Mutations in a minibinder against an AIG2-like domain protein

The target was a gamma-glutamylcyclotransferase AIG2-like domain-containing protein from Alphaproteobacteria, and the sequence used may represent a single domain of it. Its binding site consisted mostly of loops, with an acidic helical stretch and neighboring hydrophobic and aromatic side chains.

Target sequence: MTKPPVQAGDLFVFYGLLKLGAAGQPAELPLGTAGAFGAPCRFRGRMVDLGGFPGVVAGDELCHGIRWKLDDVSIVDPMDDFEDVTDDPATSLYIRTRIPLCDDTGNETGETAWIYWYNKPVDGFSPVADGNWPLDAGKTRK

Starting sequence of the 79-residue minibinder: QSVAEKILEELKNPGKRLKLAFVAEQYPNVDRAFEELVARLPPEEREDFRRAYEGLPEDERPAFARALEVYVRRLEAER

Here is the predicted structure of the unmutated complex.
């Protein structure tokens, strides 16, 4: 089974460096023109601090994210490259998959969104407080 | 501009550098991984990559080696 196809109009949830305004967001990705950021949202998961960027694995914590609606599908390959998603899931840093979105009370909204699931061990990493990666938490260096 | 120079420019993004370095922890020996990857490049690109690698601080070499691996895998997939 190959990676599920992504289509224009599909929803993403960003929780890490791809979030609007996040330190470490790649300037070369035209996220503002290839799609549109939407309202904050929640999702069930378990967020860990990987050392300047976060990862989310399966879990029951109500994590924070931001909606992004895809317009230009040509950005998906560059986004996958930024997340070190490869054609072999065994070697990928993240796996792009779909999850239900929640509201602030943990009720599902009926929306389904693409997410970059962290795909490596979590042993030894600290949890991210409230499942909410701060915009300025990335290690920005000159 | 060579591909090696384009990778050096990509590494200026701190977030991308952190993720590449994170994945590169899988290499038991970064220098050896780099040389094995360079040997898989077209001959005309090899010296550009060696020069870039040798010019990097040691703590930036793992991320560069992973970026080279991604590039080599893409080249081989296109064949």
């Amino acid at each position: 089974m190959t990676k599920p196809p992504v289509q224009a109009g599909d929803l993403f949830v960003f929780y890490g460096l791809l979030k609007l305004g996040a330190a470490g967001q790649p300037a070369e990705l035209p996220l503002g023109t290839a799609g549109a950021f939407g309202a904050p949202c929640r999702f069930r998961g378990r967020m860990v601090d990987l050392g300047g960027f976060p990862g989310v694995v399966a879990g029951d914590e109500l994590c924070h994210g931001i909606r992004w609606k895809l317009d230009d599908v040509s950005i998906v390959d560059p986004m996958d490259d930024f997340e070190d998603v490869t054609d072999d899931p065994a070697t990928s840093l993240y796996i792009r998959t779909r999850i239900p979105l929640c509201d602030d009370t943990g009720n599902e909204t009926g929306e389904t969104a693409w997410i970059y699931w962290y795909n490596k061990p979590v042993d030894g990493f600290s949890p991210v407080a409230d499942g909410n990666w701060p915009l300025d938490a990335g290690k920005t260096r000159k | 501009q060579s591909v090696a120079e384009k990778i050096l420019e990509e590494l200026k993004n701190p977030g991308k550098r952190l993720k590449l370095a994170f994945v590169a922890e899988q290499y038991p020996n970064v220098d050896r991984a780099f040389e094995e990857l360079v040997a898989r490049l077209p001959p005309e690109e090899r010296e550009d990559f060696r020069r870039a690698y040798e010019g990097l601080p040691e703590d930036e070499r793992p991320a560069f080696a992973r970026a080279l691996e991604v590039y080599v895998r893409r080249l081989e997939a296109e064949r």

All structures and binding effects described here were model predictions, and experiments might show something different.

In the starting complex, binder helix 2 laid K16, L18, K19, F22 and V23 across a surface that included target F53, F82 and L93, and binder K19 formed a salt bridge with target E83. From binder helix 5, R66 and R74 paired with target D84 and D81, respectively. Binder N13, in a loop, hydrogen-bonded to the target backbone at G24 and Q25. Each step introduced a mutation into the best binder so far, termed the reference, and was judged against it.

In step 1, predicted binding improved with L20F. The original leucine, on binder helix 2, had only grazed target D84. Phenylalanine rested against that residue, while binder K19 drew closer to target E83. The larger side chain probably filled space that leucine had left open, and L20F entered the reference.

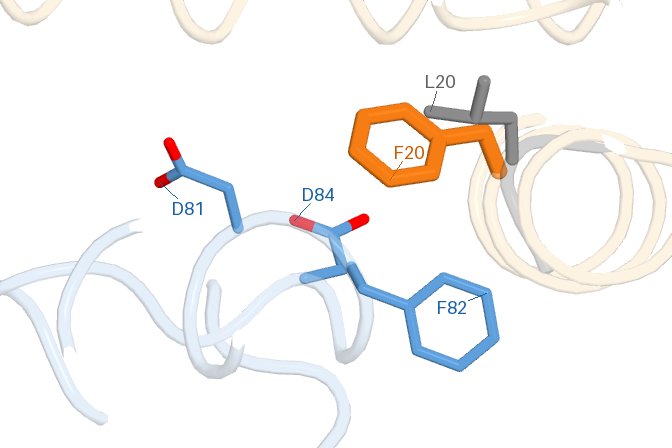
Binder mutation L20F, with the old side chain in gray, the new one in orange, and target D81, F82 and D84 in blue. In every panel, a dashed line is a polar contact in that particular model; only those that persist from model to model count as bonds in the text.

In step 2, K16H made the binder bind the target far worse in the model. Histidine preserved the contact between this helix 2 position and target F82 and added a hydrogen bond to target E28. However, binder E10 now lay against the similarly charged E28, binder N13 lost contact with target P26, and binder L18 left target G52 and F53. Repulsion and looser packing plausibly outweighed the new hydrogen bond. The reference kept lysine.

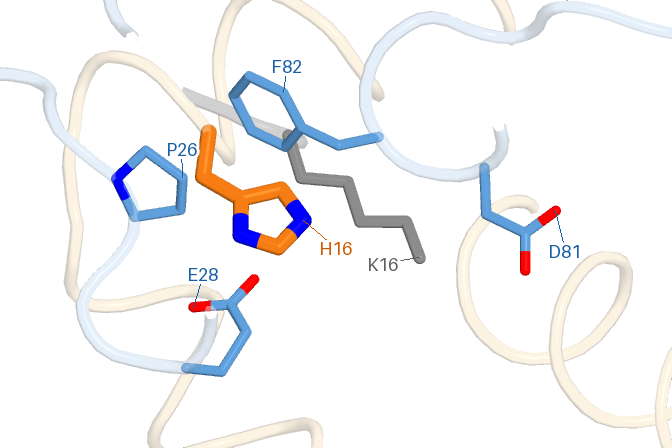
Binder mutation K16H with target P26, E28, D81 and F82.

Bearing V70K in step 3, the binder was predicted to bind more strongly. Valine, on helix 5, had scarcely reached target D84. Lysine lay along it, formed salt bridges with both target D81 and D84, and hydrogen-bonded to the D81 backbone. Target D81 also gained a salt bridge from binder K16 and contact with binder F20. A long, positive side chain appeared to suit this acidic patch, enough to offset the approach of binder E10 to target D81 and a lost hydrogen bond between binder R66 and the target T91 backbone. The reference became L20F+V70K.

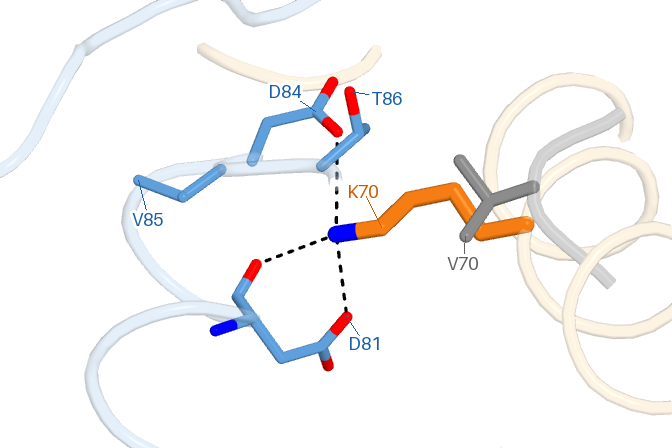
Binder mutation V70K with target D81, D84, V85 and T86.

Computed binding worsened with K19I in step 4. Lysine had extended from helix 2 among target L17, F53, F82, L93 and Y94 and paired its charge with target E83. Isoleucine retained only L17, F53 and F82 as partners. The position seemed to need both the reach and the terminal charge of lysine, which a short, branched hydrocarbon could not supply, and the mutation was discarded.

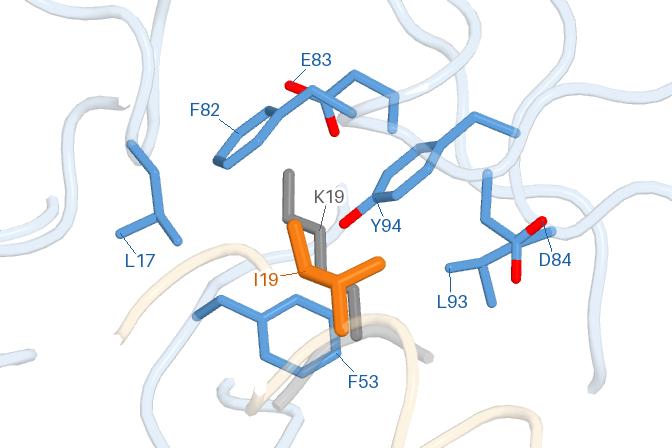
Binder mutation K19I with target L17, F53, F82, E83, L93 and Y94.

In step 5, L18N made little difference to predicted binding. Leucine, on helix 2, had touched target G52 and F53, whereas asparagine touched target F53 and R141. Exchanging one loop contact for another was apparently an even trade, suggesting that this position did not require a hydrophobic residue. Leucine stayed in the reference.

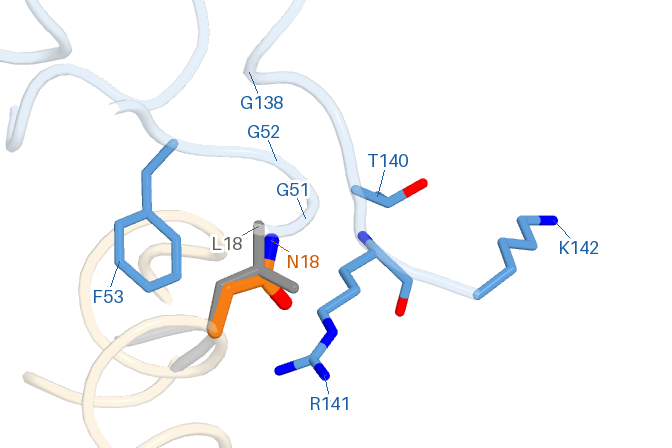
Binder mutation L18N with target G51, G52, F53 and R141.

With R73K in step 6, the binder's modelled binding strength was about unchanged. Neither arginine nor lysine at this helix 5 position made a lasting contact with the target, so the conservative exchange had no evident interaction to alter. It was not adopted.

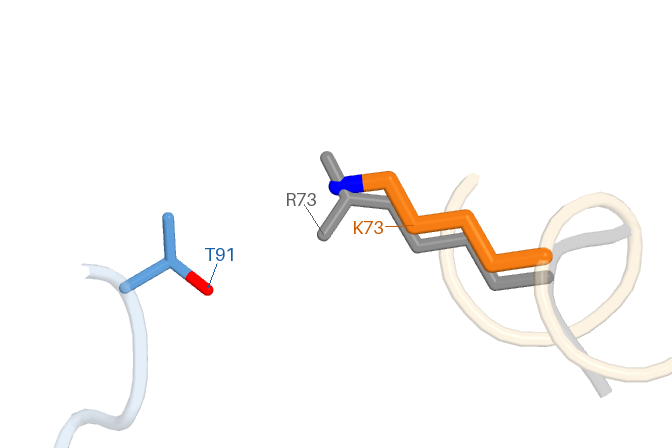
Binder mutation R73K with target T91.

Predicted binding held roughly steady with V23F in step 7. Valine, on helix 2, had leaned on target L93, and phenylalanine additionally reached target T91 and K120. Binder R66 regained its hydrogen bond to the target T91 backbone, while the packing of binder K70 shifted from target D84 to T86. The site thus accommodated the ring, but the wider contact brought no clear benefit, and valine was retained.

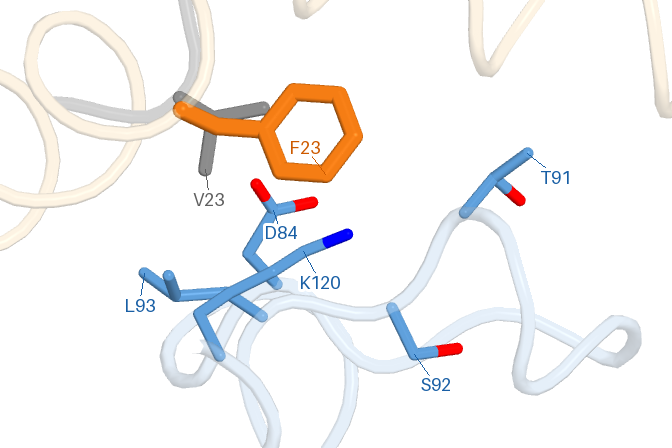
Binder mutation V23F with target D84, T91, L93 and K120.

In step 8, R73Q left computed binding much as it had been. Glutamine, like arginine, had no stable partner on the target, which suggested that the positive charge at this helix 5 position contributed little. The reference did not change.

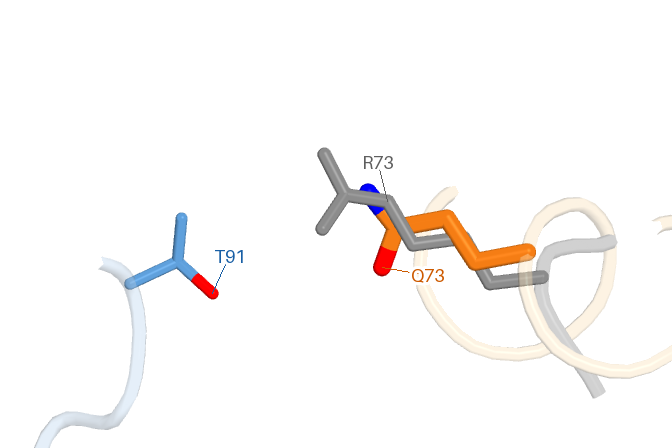
Binder mutation R73Q with target T91.

Carrying F22N in step 9, the binder was expected to bind far less strongly. Phenylalanine had projected from helix 2 into a hydrophobic cluster of target L50, F53, L93, Y118 and F125. Asparagine kept only the contact with F53, and a restored hydrogen bond from binder R66 to the target T91 backbone did not compensate. A polar amide was probably a poor match for this surface, where it would give up water without finding replacement hydrogen bonds. The mutation was rejected.

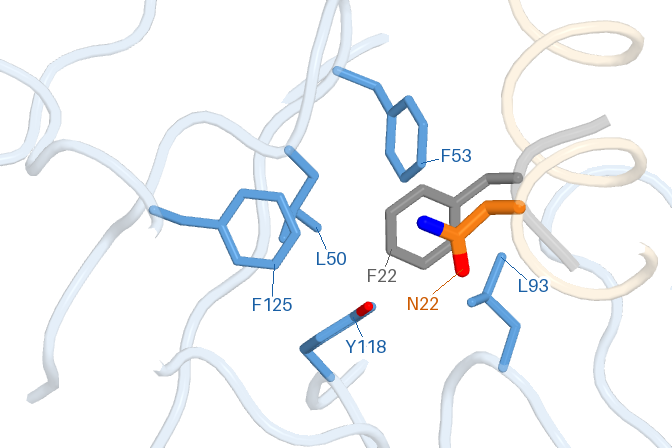
Binder mutation F22N with target L50, F53, L93, Y118 and F125.

Modelled binding stayed about level with R73N in step 10. The short amide engaged the target no more steadily than arginine had, consistent with side-chain length also mattering little at this point on helix 5. Arginine remained.

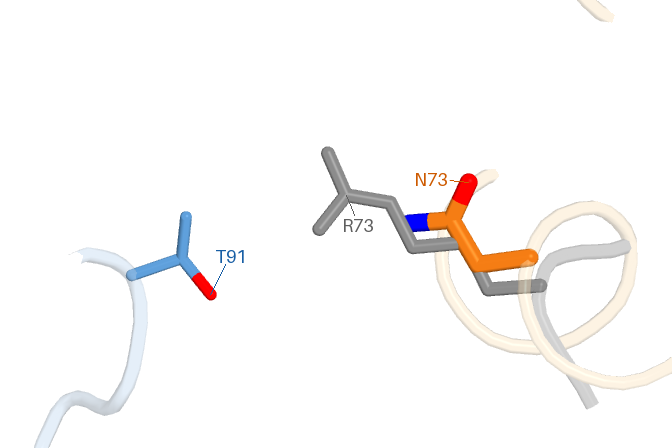
Binder mutation R73N with target T91.

In step 11, K70E made predicted binding far worse. Reversing this charge on helix 5 removed the salt bridges to target D81 and D84, along with the backbone hydrogen bond, and placed a carboxylate near D84. Binder K16 and F20 also lost their interactions with target D81. Binder R74 paired with that aspartate instead and binder E10 moved away from it, but neither change made up the loss. Together with the gain from V70K, the result pointed to charge complementarity at position 70, and lysine was kept.

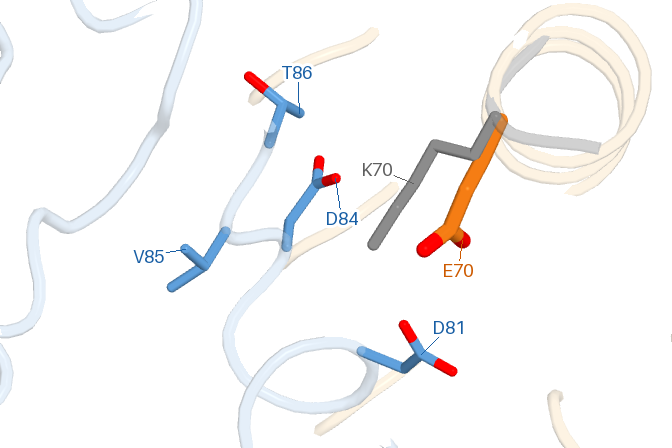
Binder mutation K70E with target D81, D84, V85 and T86.

Bearing R73Y in step 12, the binder bound with essentially unchanged strength in the model. Tyrosine, like the arginine it replaced, found no persistent target contact from helix 5, although binder R66 again hydrogen-bonded to the target T91 backbone. Even an aromatic ring appeared neutral here, and the reference remained L20F+V70K.

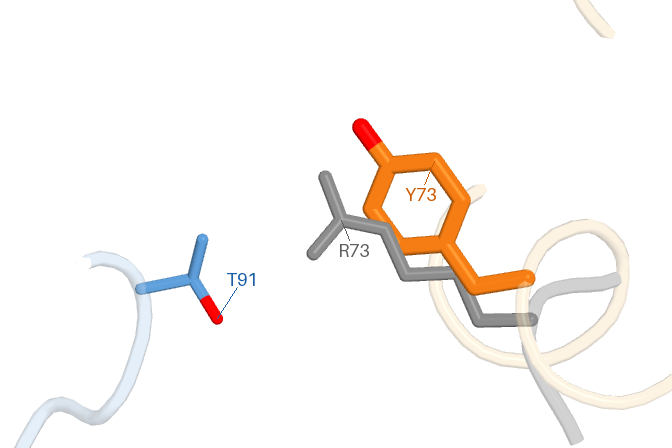
Binder mutation R73Y with target T91.

Predicted binding worsened sharply with R66P in step 13. Arginine had formed a salt bridge with target D84, whereas proline had no consistent target partner. Binder K19 also lost packing against target L17 and E83, and binder F20 against target D81, while binder R74 gained a salt bridge to D81. Because proline lacks the backbone amide hydrogen used in helical hydrogen bonding, it may have disturbed helix 5 as well as removing a charge. This step could not separate the two effects, and the mutation was dropped.

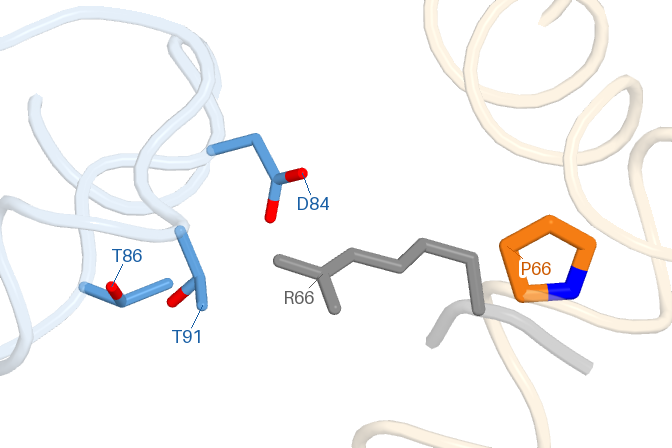
Binder mutation R66P with target D84, T86 and T91.

In step 14, F22V made the binder bind better in the prediction. Valine, on helix 2, stayed against target F53 and L93 but no longer reached target L50, Y118 or F125. Binder N13, L18 and K19 also lost contact with target P26, G52 and L17, respectively. These losses did not explain the improvement. Comparison with F22N suggested that nonpolar character mattered more here than bulk. The reference became L20F+F22V+V70K.

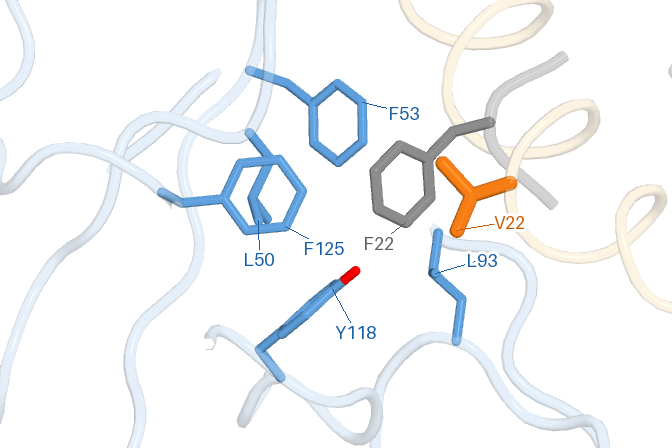
Binder mutation F22V with target L50, F53, L93, Y118 and F125.

With E25R in step 15, the binder was computed to bind much less strongly. Neither glutamate nor arginine at this helix 2 position maintained contact with the target, so the contacts offered no explanation. An effect of the charge reversal within the binder was possible but unproven. The reference kept glutamate.

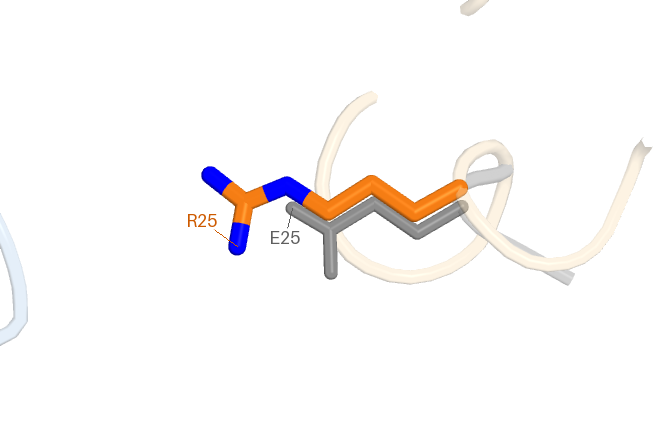
Binder mutation E25R, with no target residue near enough to be drawn.

Expected binding worsened with N13A in step 16. In the reference, this loop asparagine hydrogen-bonded to the backbone of target G24. Alanine, whose methyl side chain cannot form such a bond, rested on target P26 instead. The small nonpolar contact was apparently worth less than the polar link, and asparagine was retained.

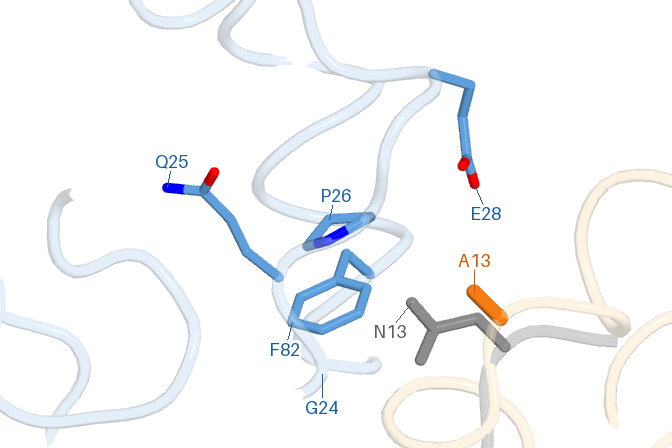
Binder mutation N13A with target G24, Q25 and P26.

In step 17, K19I, now tested in the reference containing F22V, made modelled binding far worse. Isoleucine touched target F53 and F82 but gave up the salt bridge to target E83 and the contacts with target L93 and Y94. Nearby on helix 2, binder V22 lost target L93 and binder L18 regained target G52. Binder N13 moved its hydrogen bond from target G24 to Q25 and met P26 again. The penalty was larger than in step 4, perhaps because the smaller residue at position 22 left the helix more dependent on K19. Lysine again stayed.

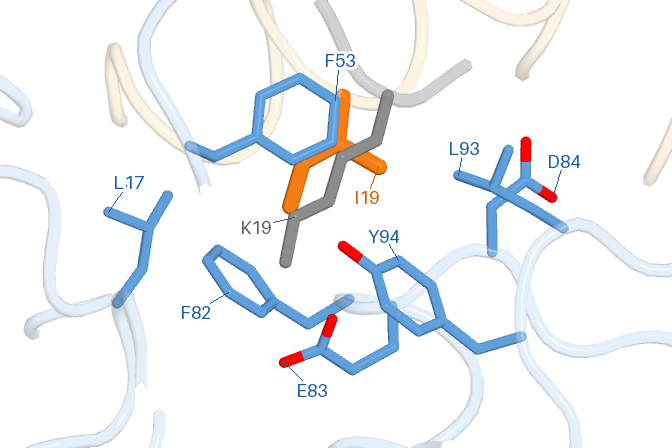
Binder mutation K19I with target F53, F82, E83, L93 and Y94.

Carrying F20K in step 18, the binder was predicted to bind far more weakly. Phenylalanine, on helix 2, had lain against target D81 and D84, and lysine formed salt bridges with both. However, binder K70 lost its hydrogen bond to the target D81 backbone and its packing against D84. New contacts from binder N13, K19 and V23 to target P26, F82 and D84, respectively, did not compensate. The added lysine may have competed with K70 for the same aspartates while removing useful nonpolar bulk, and it was not adopted.

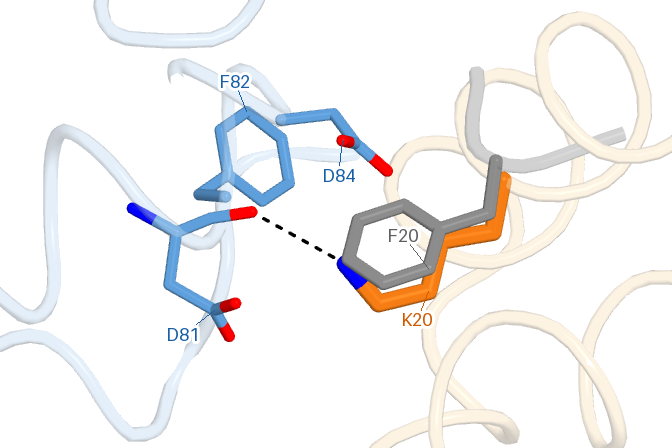
Binder mutation F20K with target D81, F82 and D84.

The best design overall was L20F+F22V+V70K. It was predicted to bind far better than the starting binder, and its interface was modelled with confidence.

Final sequence: QSVAEKILEELKNPGKRLKFAVVAEQYPNVDRAFEELVARLPPEEREDFRRAYEGLPEDERPAFARALEKYVRRLEAER

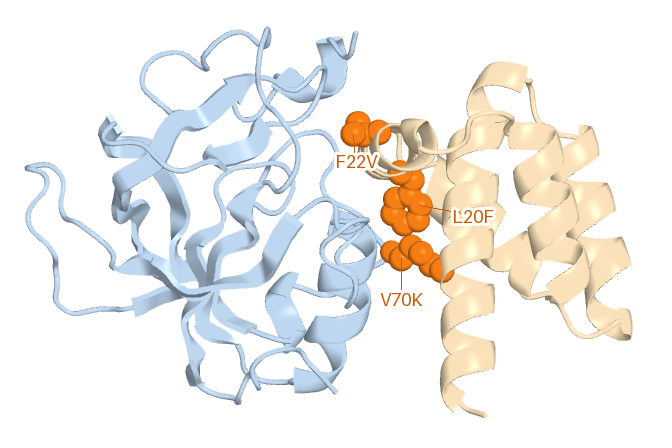
The whole final complex, with the target in pale blue, the binder in pale orange, and the side chains changed by L20F+F22V+V70K as orange spheres.

Taken together, the predictions favored a binder that met the target's acidic stretch with long, positive side chains at particular positions: K19 against target E83, K70 against target D81 and D84, R66 against target D84, and K16 against target D81 and F82. They also favored phenylalanine at binder position 20, a compact hydrophobic residue at position 22 against target F53 and L93, and asparagine at position 13 to hydrogen-bond with the target backbone. Binder positions 18 and 23 tolerated the replacements tried, and position 73 accepted varied side chains.

The predictions disfavored a negative charge at binder position 70, a polar amide at 22, isoleucine at 19, histidine at 16, alanine at 13 and proline at 66. They also argued against adding positive charge indiscriminately, as at positions 20 and 25. The preferred arrangement kept basic side chains where they already paired with the target's carboxylates and preserved the nonpolar packing beside them.